Client: What chemical problem does this site on the tail assembly protein from an unclassified Sextaecvirus pose?

Consultant: It mixes greasy methionines, isoleucines and aromatic rings with acids and amides, so a binder must cover nonpolar surface while satisfying the polar groups beside it. The structures and outcomes here are all computed, with no experimental check.

Client: The target sequence is: MARKKQITIKLEDAQGEVKEYKAGKIMARTTRDAMKMYSQFEQVDEKGNPVLSEVEQIDLMIELVADSIFRREDEVTYDSILDGVESDKLTDVLQECIMNAMGISEEDVKEVEEGK

The starting minibinder is: SPFKEIAQFFKDNGMPNELRSIMRTIMQRIREMIREAEGKDEEKAARLRKLLLIVQFLLMKANTQFSQ

Predicted complex (target, then binder):
Amino acid sequence: MARKKQITIKLEDAQGEVKEYKAGKIMARTTRDAMKMYSQFEQVDEKGNPVLSEVEQIDLMIELVADSIFRREDEVTYDSILDGVESDKLTDVLQECIMNAMGISEEDVKEVEEGK
Amino acid sequence: SPFKEIAQFFKDNGMPNELRSIMRTIMQRIREMIREAEGKDEEKAARLRKLLLIVQFLLMKANTQFSQ
């Protein structure tokens, strides 16, 4: 059934085999975890620079995905994400997981960016 | 759309702190509108909460794209 959007992640293991994992239902804990993360991303110093460094921002995204969104999947961890996603695709993979977990569609984002 | 043109201008000119400031102002206004709608017009409040999530996602995306 295509009524519910499944949240998945594809990770390449040490043997080069791509495995797909499913997150299950998003519960209130994950919503709360994401709200905490967004609050940290909103913090800026007096000059308007993010308080979080780039590494800290990426680490928070990985932790939300691994420890909250995919909390029921023992094989989806901080390390397995870093080792199993190509470096030029990491940010996109994380953003897609987070977008889907929050119930945001690509159409919703596009409408906001276009001012509709 | 004047908003879309302004956002595109900031992206084209590499002005990330200015864009972040505008987005934070927009988020604050959305939060104020949510507070005004709660208990009176829950359908409007729900739409605004979804809008807030989208803008928060866009801020996250902008932060991770400008840090090169």

What do N17E and I54E do together?

Consultant: Binder Asn17 hydrogen-bonds to target Asn49 and the Lys47 backbone, while Ile54 rests against target Ile104, Asp108, Val109 and Val112. The pair is predicted to be damaging, so the start remains the running best. No reliable pose emerges. Glutamate probably suits a greasy patch beside an aspartate poorly, but either mutation could be responsible.

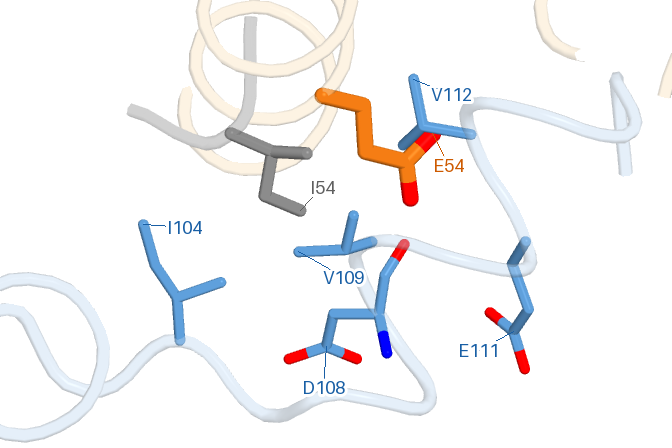
I54E overlaid on the earlier pose near target Ile104, Asp108 and Val112, with the old side chain gray, the new one orange and target residues blue. Each close-up shows one of several predicted models, with close polar atoms joined by dashes; the description keeps to bonds found in a majority of the models.

Client: What about N63Q?

Consultant: Binder Asn63 hydrogen-bonds to the backbone of target Phe41. The variant underperforms in silico and cannot be placed with confidence. Glutamine keeps the amide, so its extra length is the likely problem.

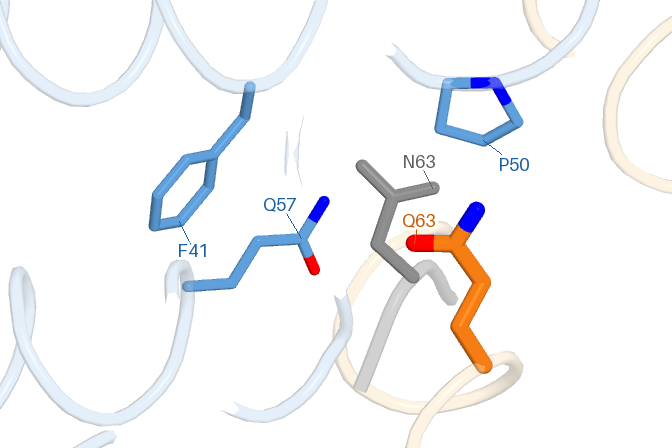
N63Q beside target Phe41, Pro50 and Gln57.

Client: And F57H, in the third helix?

Consultant: Binder Phe57 touches target Gln95, Met99 and Val109. Histidine is predicted to be advantageous and joins the running best. It lies against target Tyr38, Ile98, Met99 and Ile104 and hydrogen-bonds to Tyr38. A ring that also offers a polar partner seems to suit this mixed surface.

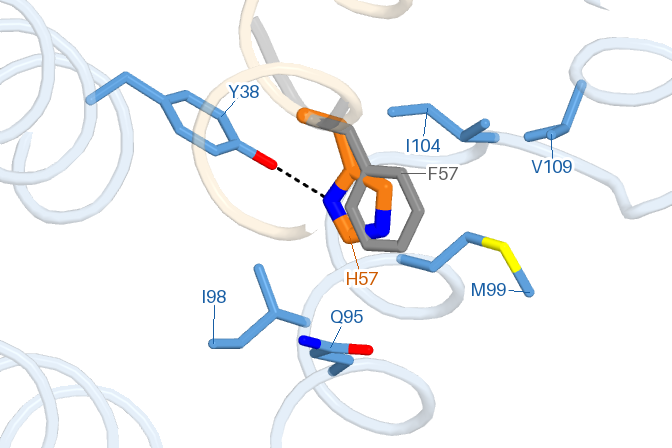
F57H among target Tyr38, Ile98, Met99 and Ile104.

Client: Suppose M27R and H57A are added?

Consultant: Binder Met27 leans on target Glu42, and His57 has that bond to Tyr38. This variant is expected to be a much weaker binder, with no dependable pose. Alanine gives up both ring and hydrogen bond, a plausible cost, though Arg27 may contribute.

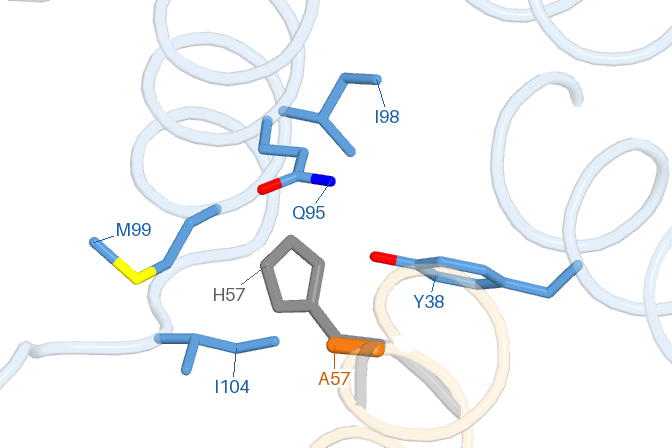
H57A overlaid on the earlier pose near target Tyr38, Ile98 and Met99.

Client: How does R31S fare with K61R?

Consultant: Binder Arg31 forms a salt bridge with target Glu42, and Lys61 touches target Gln95. Together the mutations underperform in silico. Ser31 makes no lasting contact, while Arg61 keeps Gln95 and pairs with target Glu106. The new bridge may not repay the lost one.

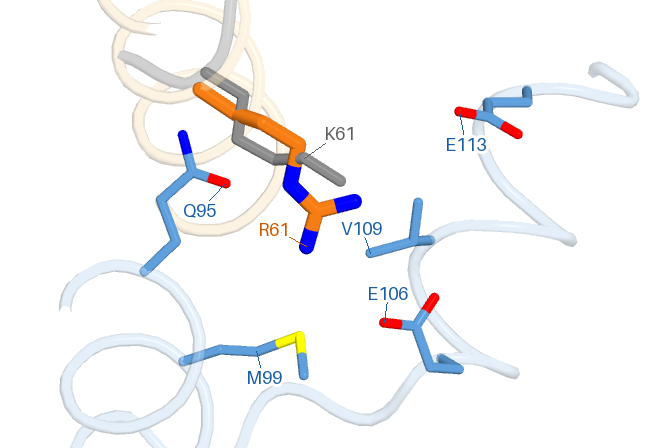
K61R near target Gln95 and Glu106.

Client: And R31F with I54V?

Consultant: In the running best, Arg31 pairs with target Glu42, and Ile54 meets target Ile104, Asp108 and Val112. The prediction is a weaker binder. Val54 keeps those neighbours and adds Val109, but Phe31 finds no steady partner. Losing the Glu42 bridge is again the suspect, although it is never tested alone.

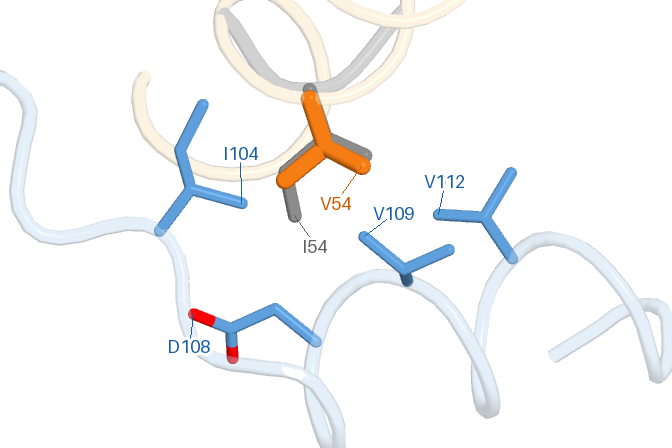
I54V beside target Ile104, Asp108, Val109 and Val112.

Client: What happens with M60W?

Consultant: Binder Met60 nestles among target Met37, Tyr38, Phe41, Met61, Gln95 and Ile98. Tryptophan is predicted to be severely damaging, and the pose becomes uncertain. This pocket probably accommodates a flexible chain better than a broad, rigid ring system.

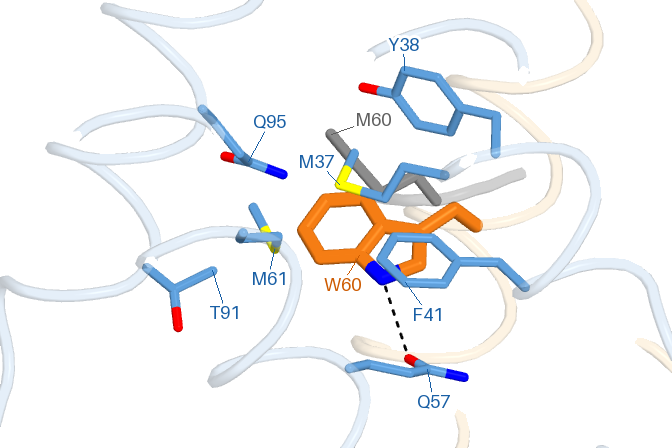
M60W among target Met37, Tyr38, Phe41 and Met61.

Client: What of K4R and T64V?

Consultant: Binder Lys4 has no consistent target contact, while Thr64 touches target Met61 and hydrogen-bonds to Gln95. This variant outperforms the running best by a wide margin in silico and replaces it. Arg4 also lacks a steady partner, and Val64 sits against target Met61 and Thr91. Exchanging a hydroxyl for a methyl may suit that spot, but neither mutation is isolated.

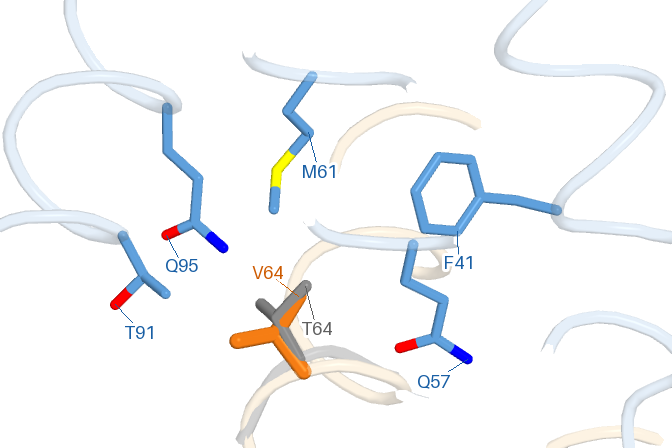
T64V near target Met61, Thr91 and Gln95.

Client: How about S1M with N63S?

Consultant: Binder Ser1 hydrogen-bonds to target Glu113, and Asn63 to the backbone of target Phe41. A stronger binder is expected, and both mutations are carried forward. Met1 only grazes Glu113, while Ser63 hydrogen-bonds to target Gln57. Binder Asn17 also switches its backbone partner from Lys47 to Gly48. A short polar group may fit position 63 well, though the credit cannot be divided.

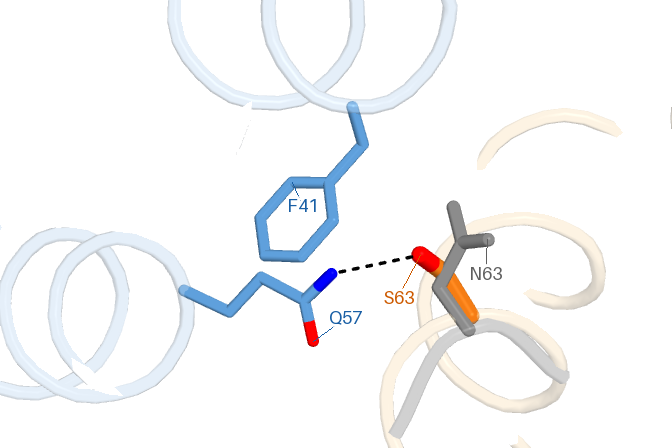
N63S beside target Phe41 and Gln57.

Client: What does K50H do?

Consultant: Binder Lys50 makes a salt bridge with target Asp108. Histidine is predicted to be tolerated, with no clear gain, so lysine stays. His50 hydrogen-bonds to Asp108 and touches target Ile104, which may compensate for the bridge.

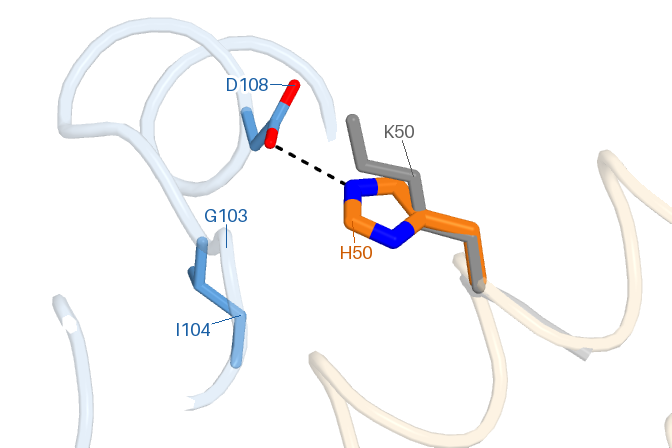
K50H near target Ile104 and Asp108.

Client: And K50L with L59I?

Consultant: Binder Lys50 pairs with target Asp108, and Leu59 rests on target Glu42. The combination underperforms badly in silico, leaving no trustworthy pose. Unlike lysine or histidine, leucine offers Asp108 no polar partner. Isoleucine's branching near the backbone could also disturb the helix.

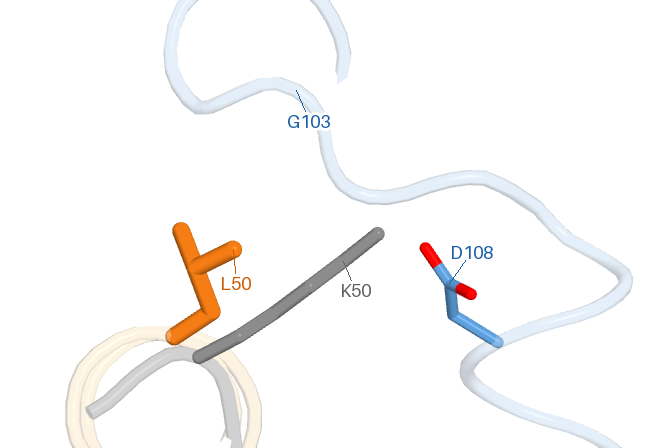
K50L overlaid on the earlier pose near target Gly103 and Asp108.

Client: What about Q68R, at the binder's tip?

Consultant: Binder Gln68 hydrogen-bonds to target Thr91. Predicted binding is essentially unchanged, and glutamine is kept. Arg68 still touches Thr91 without that bond, and Ser63 loses its bond to target Gln57. Perhaps neither bond is decisive.

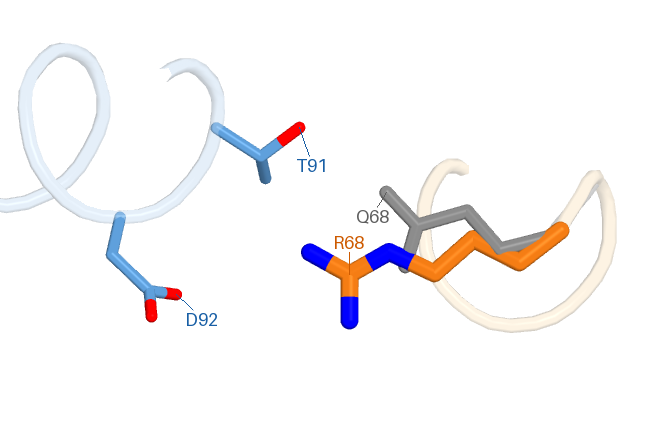
Q68R beside target Thr91 and Asp92.

Client: How does L53I turn out?

Consultant: Binder Leu53 lies against target Tyr38 and Ile104. Isoleucine is expected to make a far weaker binder, and no convincing pose remains. The two side chains are equal in size and similarly greasy, so shape or helix preference probably matters.

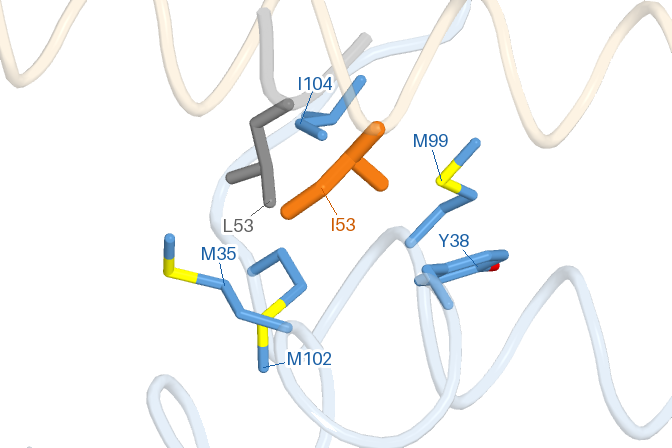
L53I near target Tyr38, Met102 and Ile104.

Client: And S63D with V64I?

Consultant: Binder Ser63 bonds to target Gln57, while Val64 contacts target Met61 and Thr91. These mutations are predicted to be highly damaging. Asp63 loses the bond and lies against target Phe41, and Ile64 keeps valine's neighbours while reaching Gln57. A charge against an aromatic ring, crowding at 64, or both could explain it.

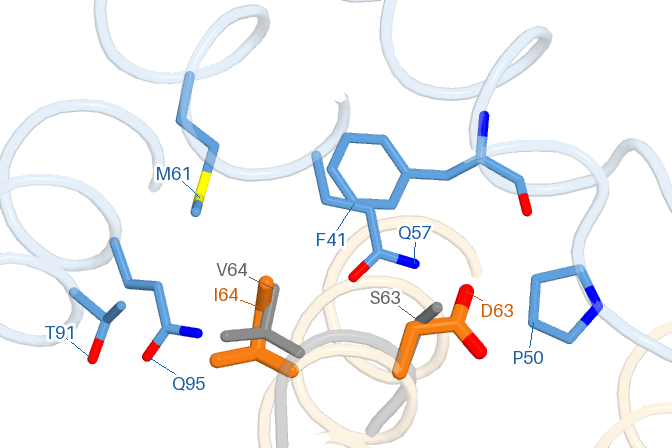
S63D and V64I among target Phe41, Gln57, Met61 and Thr91.

Client: What does K61L change?

Consultant: Binder Lys61 touches target Gln95. The variant performs about as well as the running best in silico and is not adopted. Leu61 keeps that contact, suggesting the charge is dispensable. Elsewhere, binder Arg4 gains a bridge to target Asp92 while Val64 loses touch with target Met61, and such shifts may cancel.

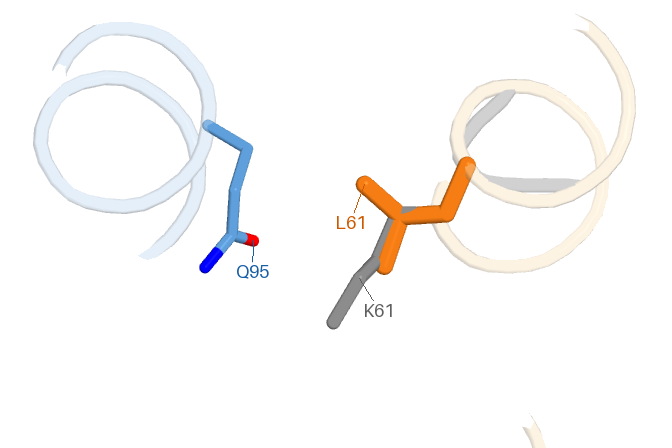
K61L beside target Gln95.

Client: And M27R with S63Y?

Consultant: Binder Met27 contacts target Glu42, and Ser63 bonds to target Gln57. The pair underperforms heavily in silico, without a credible pose. Tyrosine may be too large where even glutamine fares poorly, but Arg27 appears in both this variant and the H57A one, so blame remains unresolved.

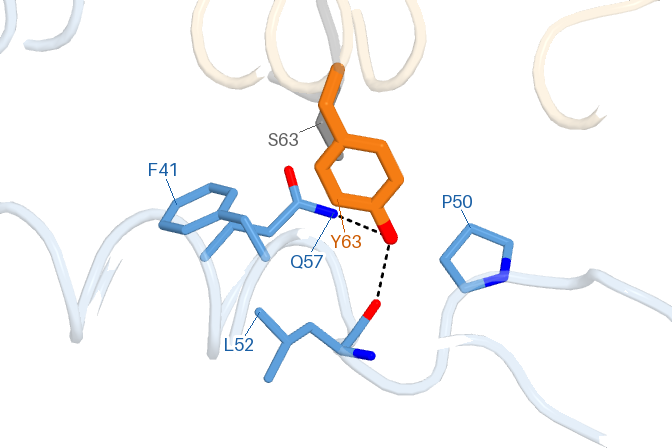
S63Y near target Phe41, Pro50 and Gln57.

Client: Which design comes out best overall?

Consultant: The one carrying S1M, K4R, F57H, N63S and T64V. It is expected to be a much stronger binder than the start, and its interface is modelled with confidence.

Its sequence is: MPFREIAQFFKDNGMPNELRSIMRTIMQRIREMIREAEGKDEEKAARLRKLLLIVQHLLMKASVQFSQ

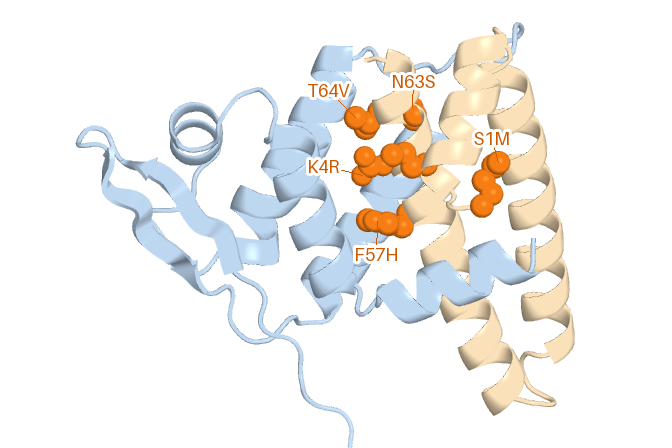
The final complex, with the target pale blue, the binder pale orange and side chains that differ from the start as orange spheres.

Client: So what does this target want from a binder?

Consultant: The predictions favor a third helix with closely fitted side chains: leucine at 53 against target Tyr38 and Ile104, histidine at 57 bonding to Tyr38, and flexible methionine at 60 in the pocket around Phe41. Evidence from paired mutations also points to a nonpolar residue at 54, small polar serine at 63 and compact valine at 64.

Around that core, they favor partners for the target's acids: arginine at 31 for Glu42, and lysine or histidine at 50 for Asp108. Binder Asn17 bonds to the target loop around Asn49, while positions 61 and 68 accept the substitutions tried.

The clearest things to avoid are isoleucine at 53, tryptophan at 60 and glutamine at 63. Acids at 17, 54 or 63, arginine at 27, alanine at 57 and tyrosine at 63 also look unfavorable in the predictions, though each is seen only alongside another mutation.